# A minibinder against a bacterial HicB family antitoxin

The binder covers a surface of the HicB family antitoxin that runs from a helix with exposed hydrophobic side chains, across neighbouring strands, to a strongly acidic loop. In the starting design, a 64-residue minibinder, helix 1 lies along the target's helix and strands, while helix 2 reaches the loop.

Target sequence: MKLSDQYLKIVEWSEEDQCYIGHCPGLMLGGIHGDDEAKVYKELCKNVEEWIDIYNLDGTPIPKSTAGKKYSGKFNLRVGKELHEQLSIGALRKGESLNSYCLKMLQGLHSYHP

Starting binder sequence: SMSLEAYRQPYLLQRRNILKAADLFQKKVEAGIDPEQMQRRYDFTMEELRQLEREIEEEVRRQQ

Co-folded model of the target and the binder:
């Protein structure tokens, strides 16, 4: 298993760019553009190897792995004191737990936000 | 501490990818594939390149 296998590689069609775009979030900057999905993926893999080489040459710690992760559904978010108060009061007014109140808002935004 | 070569390598890789994207957008303009949008994508991509160049030039000055 190669080190590059530890990083999520995404190739997707972009209506904005009218082409395929390859990304490796958390590891490489920018993207790979092209009309051929398979060629974009091959170039993406080469780019990921080149970025790993740059991190090694520079002595910078290689970013955390992004592929094959299991997600518990639980994470911490630091929202600041003012927003924390606003969300807490909003949840009380709706008769909901803070978690339920925030979850509904996040689901709404994520589901209907392109 | 980072040498100028350490900044140059990420710049060169990003520059290569940006120029390839710009070339693709330009070819789509010439082919009439959504040419007004592809022209905007080309212009934006070239501005990203100019910004990247400004950033590396600023870093070179700081190390002198």
């Amino acid at each position: 298993m190669k080190l590059s296998d530890q990083y999520l590689k995404i190739v997707e069609w972009s209506e904005e760019d009218q082409c395929y775009i390859g990304h490796c979030p958390g590891l490489m900057l920018g993207g790979i553009h092209g009309d051929d999905e398979a060629k974009v993926y091959k170039e993406l893999c080469k780019n990921v190897e080149e970025w790993i080489d740059i991190y090694n040459l520079d002595g910078t710690p290689i970013p955390k792995s992004t592929a094959g992760k299991k997600y518990s559904g639980k994470f911490n978010l630091r929202v600041g004191k003012e927003l924390h108060e606003q969300l807490s009061i909003g949840a009380l007014r709706k008769g909901e737990s803070l978690n339920s109140y925030c979850l509904k808002m996040l689901q709404g935004l994520h589901s209907y936000h392109p | 501490s980072m040498s100028l070569e350490a900044y140059r390598q990420p710049y060169l890789l990003q520059r290569r990818n940006i120029l390839k994207a710009a070339d693709l957008f330009q070819k789509k303009v010439e082919a009439g594939i959504d040419p007004e949008q592809m022209q905007r994508r080309y212009d934006f991509t070239m501005e990203e390149l100019r910004q990247l160049e400004r950033e590396i030039e600023e870093e070179v000055r700081r190390q002198q």

All structures and changes in binding described here are computed predictions, not measurements. Each candidate is built on the running best and compared with it. Target residues are always labelled as such, and all others belong to the binder.

1. Gln14Arg leaves predicted affinity about the same, and the starting design remains the running best. Like the glutamine, this helix 1 arginine rests against target Leu29 and Trp51, and its charge finds no acidic partner. Ala6 picks up a contact with target Asp58, with no evident benefit.

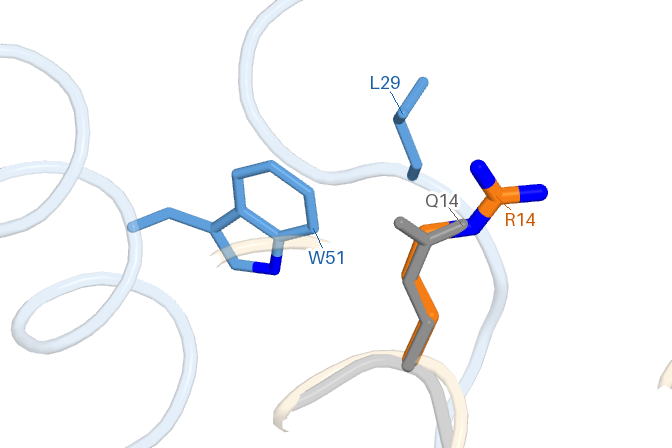
Gln14Arg is shown with the old side chain in gray, the new one in orange, and target Leu29 and Trp51 in blue. In every panel, a dashed line is a polar contact in that particular model; only those that persist from model to model count as bonds in the text.

2. Ile56Phe is expected to enhance affinity and is carried forward. Neither side chain at this helix 2 position makes lasting contact with the target, although Arg41 now also packs against target Asp17. The larger ring may help seat the binder's helices, but the contacts do not establish a cause.

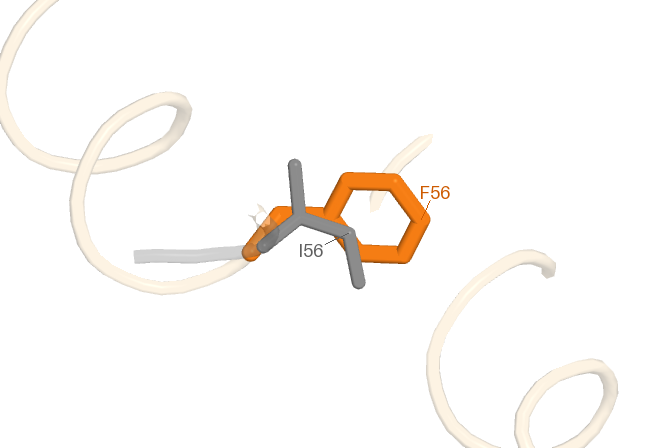
Ile56Phe is shown, with no target residue close enough to draw.

3. Gln63Arg performs on a par with the running best in silico and is dropped. The position lies at the far end of helix 2, where neither glutamine nor arginine engages the target.

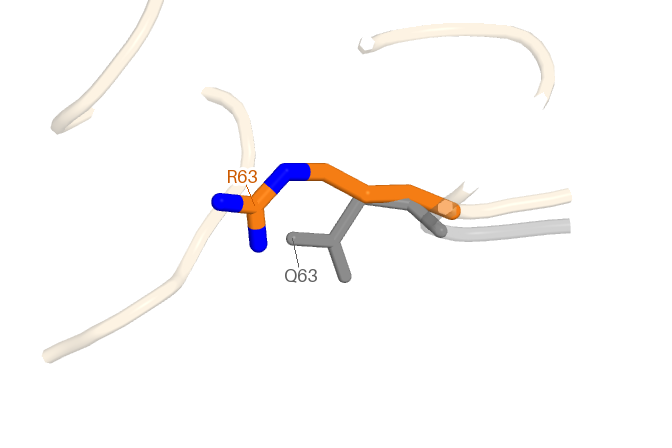
Gln63Arg is shown, with no target residue in drawing range.

4. Gln14Arg, now on the design containing Phe56, again makes no appreciable difference to the calculation and is not kept. Either side chain lies against target Leu29 and Trp51, presumably through its methylene groups.

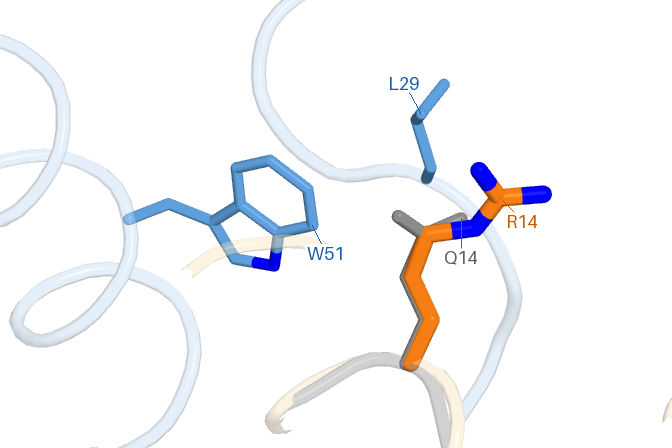
Gln14Arg is shown beside target Leu29 and Trp51.

5. Ala21Gly/Phe25Gln/Lys28Met is far less likely to bind, by the model, and is discarded. In the running best, Ala21 and Phe25 meet the surface around target His33 and Asp17, while Lys28 hydrogen-bonds to the backbone of target Gln18 and pairs with target Asp35. The candidate cannot be placed reliably on the target, so its contacts are unknown. A helix-loosening glycine, a missing aromatic ring and a lost positive charge could each contribute.

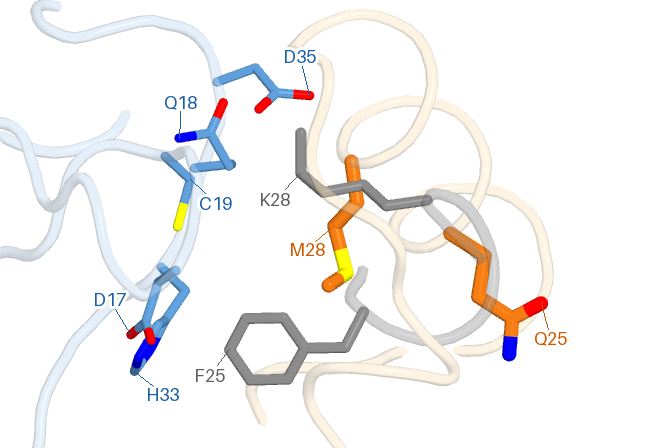
Lys28Met and Phe25Gln are shown with the candidate laid onto the earlier design's pose, near target Asp17, Gln18, Cys19, His33 and Asp35.

6. Pro10Tyr is favored by the calculation and joins the running best. Tyrosine covers target Trp51 and Ile54, as proline did. Ser3 gains a backbone hydrogen bond to target Asp58, and Glu5 and Ala6 reach target Leu57, while Gln14 draws back from target Leu29 and Trp51. Replacing proline restores a backbone NH, which may let the start of helix 1 settle more comfortably.

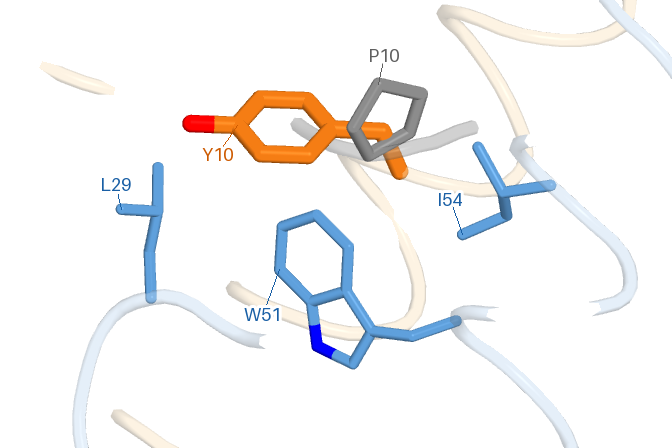
Pro10Tyr is shown with target Leu29, Trp51 and Ile54.

7. With Gln9Lys, expected affinity is essentially unchanged, so Gln9 stays. Lysine keeps the contact with target Ile54 and extends to target Leu57, but this extra packing appears to add little.

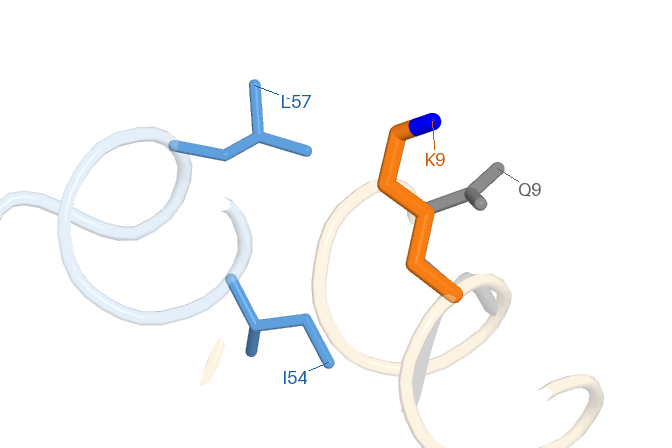
Gln9Lys is shown next to target Ile54 and Leu57.

8. Ala6Gly/Tyr11Phe/Asp34Glu comes out about level in silico and is not adopted. Glycine gives up most of alanine's packing against target Leu57 and Asp58, and position 11 stays off the interface. In the binder's loop, Glu34 reaches target Gln18. Gln37 gains a hydrogen bond to the backbone of target Glu15, while Arg41 loses its packing against target Asp17. These changes may cancel, or each may matter little.

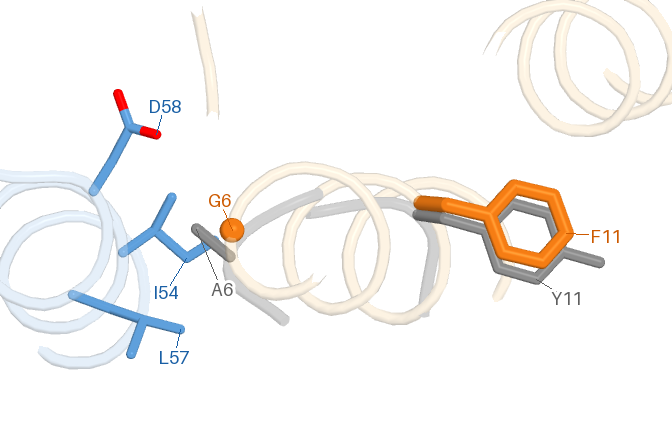
Ala6Gly and Tyr11Phe are shown with target Ile54, Leu57 and Asp58.

9. Phe56Tyr is neither favored nor disfavored by the calculation, and phenylalanine is retained. Both rings sit away from the interface, so the added hydroxyl has no target partner.

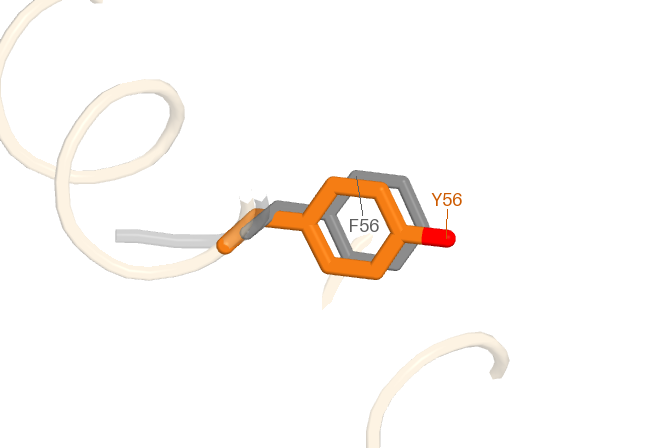
Phe56Tyr is shown, with no target residue near enough to include.

10. Tyr10Leu/Gln14Arg/Asp34Ser outperforms the running best in silico and replaces it. Leu10 keeps the hydrophobic contact with target Trp51 and Ile54, Arg14 restores packing against target Leu29 and Trp51, and Ser34 only grazes target Gln18. Leu13 gains contact with target Ile54. Near the N-terminus, Met2 moves from target Asp58 to target Tyr55, Ser3 adds a hydrogen bond to target Asp58, and Glu5 and Ala6 leave target Leu57. Leucine suits a helix, and removing Asp34 may ease repulsion from the target's acidic loop, but no single mutation can take the credit.

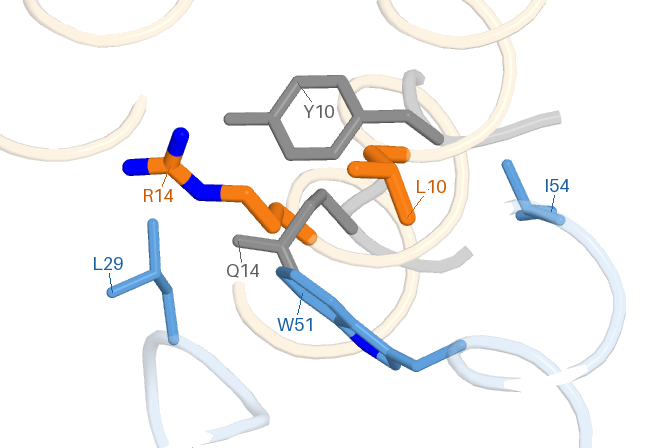
Tyr10Leu and Gln14Arg are shown with target Leu29, Trp51 and Ile54.

11. Met38Ile is about as likely to bind, by the model, and is not carried forward. Isoleucine packs against target Asp17 and Gln18 as methionine does, suggesting that another aliphatic side chain can fill this helix 2 site. Arg16 loses its hydrogen bond to target Asn47 at no apparent cost.

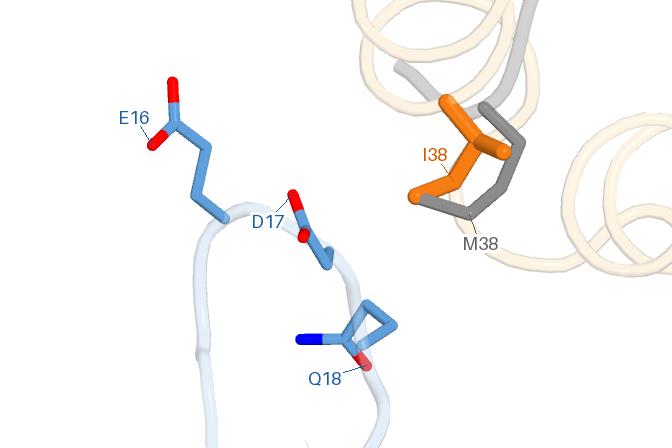
Met38Ile is shown beside target Glu16, Asp17 and Gln18.

12. Met38Glu is expected to reduce affinity sharply and is rejected. Glutamate loses methionine's contact with target Asp17 and scarcely reaches target Gln18. Phe25 also leaves target Asp17, and hydrogen bonds are lost from Gln37 to the backbone of target Glu15 and from Arg16 to target Asn47. The likely cause is a carboxylate repelled by the acidic run of target Glu15, Glu16 and Asp17.

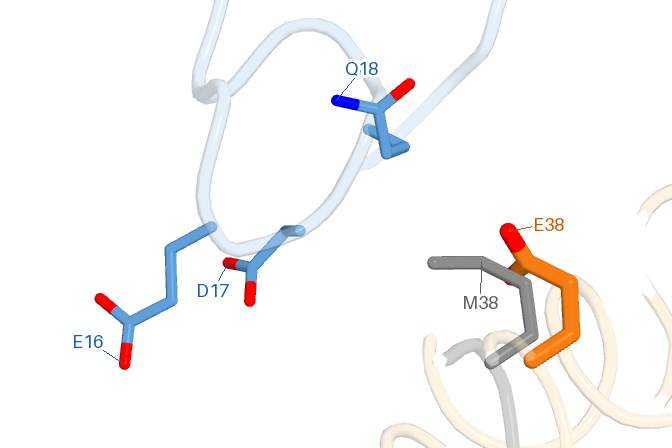
Met38Glu is shown beside target Glu16, Asp17 and Gln18.

13. Met38Tyr underperforms in silico, so methionine stays. Tyrosine packs against target Gln18 and hydrogen-bonds to its backbone, but Lys28 loses its own bond to that backbone, and position 38 no longer covers target Asp17. The rigid ring seems to fit less well than an aliphatic chain, gaining its hydrogen bond at a neighbour's expense.

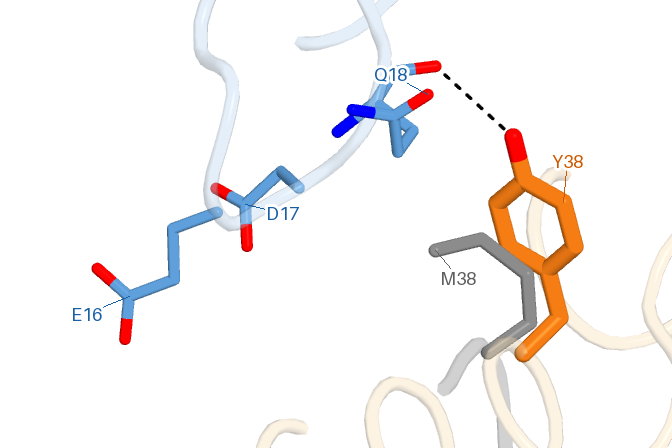
Met38Tyr is shown beside target Glu16, Asp17 and Gln18.

14. Arg16His has little effect on predicted affinity, and the running best stands. Histidine gives up arginine's salt bridge to target Glu50 and hydrogen bond to target Asn47, and Leu13 slips off target Trp51. The contacts do not explain this tolerance, although exposed polar pairs often contribute little because water competes for them.

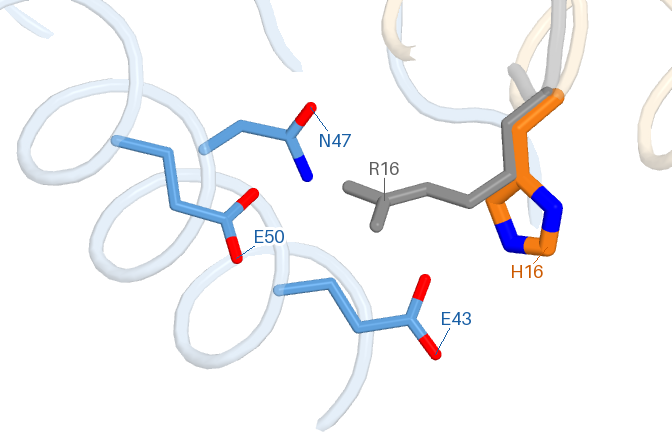
Arg16His is shown with target Glu43, Asn47 and Glu50.

15. Arg41Tyr is disfavored by the calculation and is set aside. Arginine forms salt bridges with target Glu16 and Asp17, whereas tyrosine packs against target Asp17 and bonds to its backbone. Arg40 steps in to pair with target Glu16, but Met38 and Gln37 lose contacts around the target's loop. A positive charge at position 41 appears to hold helix 2 in place against this acidic patch.

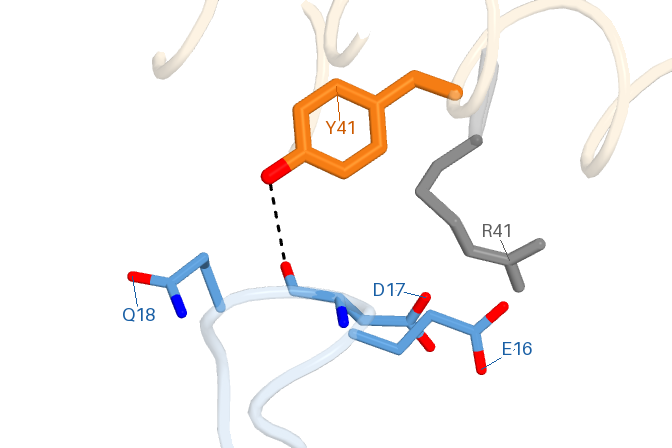
Arg41Tyr is shown with target Glu16, Asp17 and Gln18.

16. Asn17Gln makes binding less likely, by the model, and is not kept. Glutamine still touches target Ile32 but loses asparagine's hydrogen bond to target Asn47. Arg16 loses its bond to the same residue, and Met2 leaves target Tyr55. The extra methylene probably carries the amide past its partner.

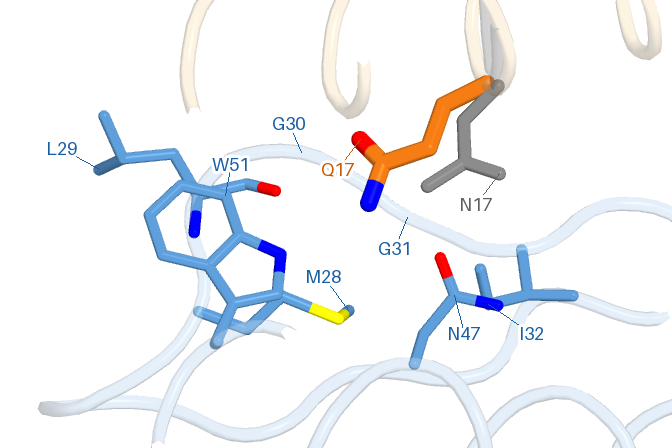
Asn17Gln is shown amid target residues including Leu29, Ile32, Asn47 and Trp51.

17. Met2Glu/Arg14Gln/Ser34Gln is expected to reduce affinity and is dropped. Glu2 loses methionine's contact with target Tyr55, and Gln14 touches target Trp51 but no longer target Leu29. Hydrogen bonds from Ser3 to target Asp58 and from Arg16 to target Asn47 disappear. New contacts, including a bond from Gln34 to target Gln18 and packing of Glu5 and Ala6 against target Leu57, do not compensate. Repulsion between Glu2 and target Asp58 is plausible, but the mutations' effects cannot be separated.

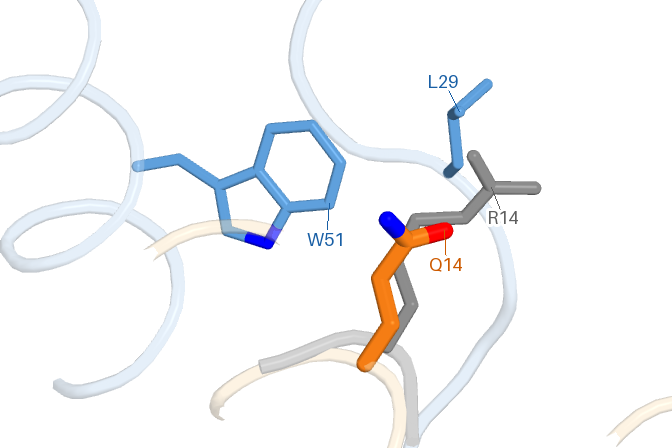
Arg14Gln is shown next to target Leu29 and Trp51.

18. Leu10Met/Arg14Glu/Met38Glu underperforms by a wide margin in silico and is discarded. Met10 still covers target Trp51 and Ile54. Glu14 stays against target Trp51 but trades contact with target Leu29 for a bond to the backbone of target Gly30. Glu38 only brushes target Asp17 and Gln18, and Gln37 again loses its bond to target Glu15. Met38Glu alone carries a large predicted penalty, so it could account for this result without the other mutations.

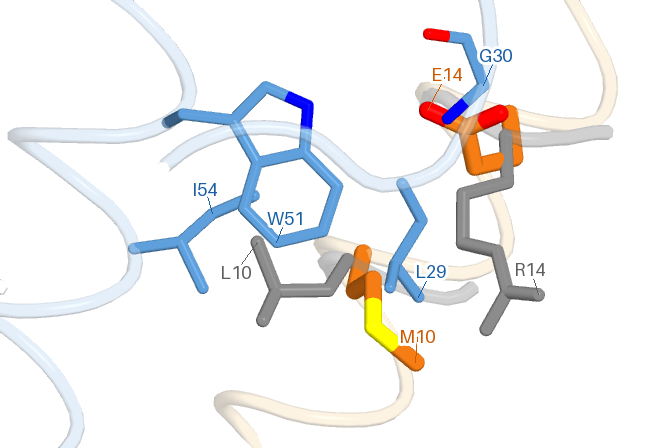
Leu10Met and Arg14Glu are shown with target Leu29, Gly30, Trp51 and Ile54.

The best design overall is candidate 10, which carries Pro10Leu/Gln14Arg/Asp34Ser/Ile56Phe. It far outperforms the starting design in silico, and its interface is predicted with confidence.

Final binder sequence: SMSLEAYRQLYLLRRRNILKAADLFQKKVEAGISPEQMQRRYDFTMEELRQLEREFEEEVRRQQ

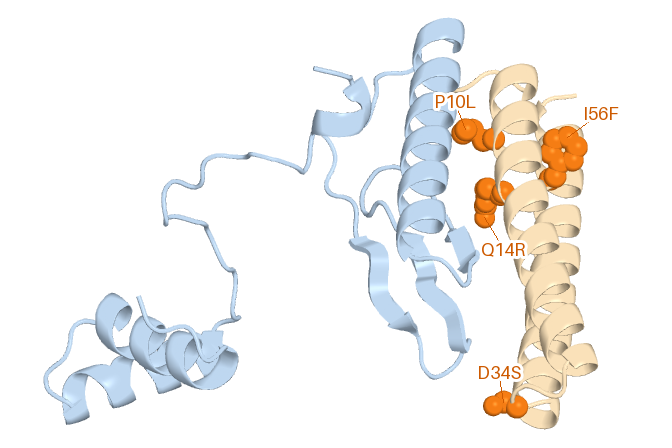
The final complex is shown with the target in pale blue, the binder in pale orange, and side chains that differ from the start as orange spheres.

Along the target's helix, the predictions favor hydrophobic cover for target Trp51 and Ile54, supplied by Leu10 and Leu13 with Arg14 alongside, and prefer tyrosine to proline at position 10. Met2 and Ser3 extend the interface to target Tyr55 and Asp58, though neither is tested alone. In the middle, position 17 does better with asparagine's short amide, bonded to target Asn47, than with glutamine. Ala21, Leu24, Phe25 and Lys28 cover the strands and adjoining loops, and replacing the alanine, ring and positive charge together is strongly disfavored.

At the acidic loop, the predictions favor an aliphatic methionine or isoleucine at position 38 and a positively charged arginine at 41. They disfavor tyrosine at either site and, above all, glutamate at 38. Away from the interface, an aromatic residue at 56 is preferred to isoleucine, while positions 9, 16 and 63 tolerate the substitutions tried.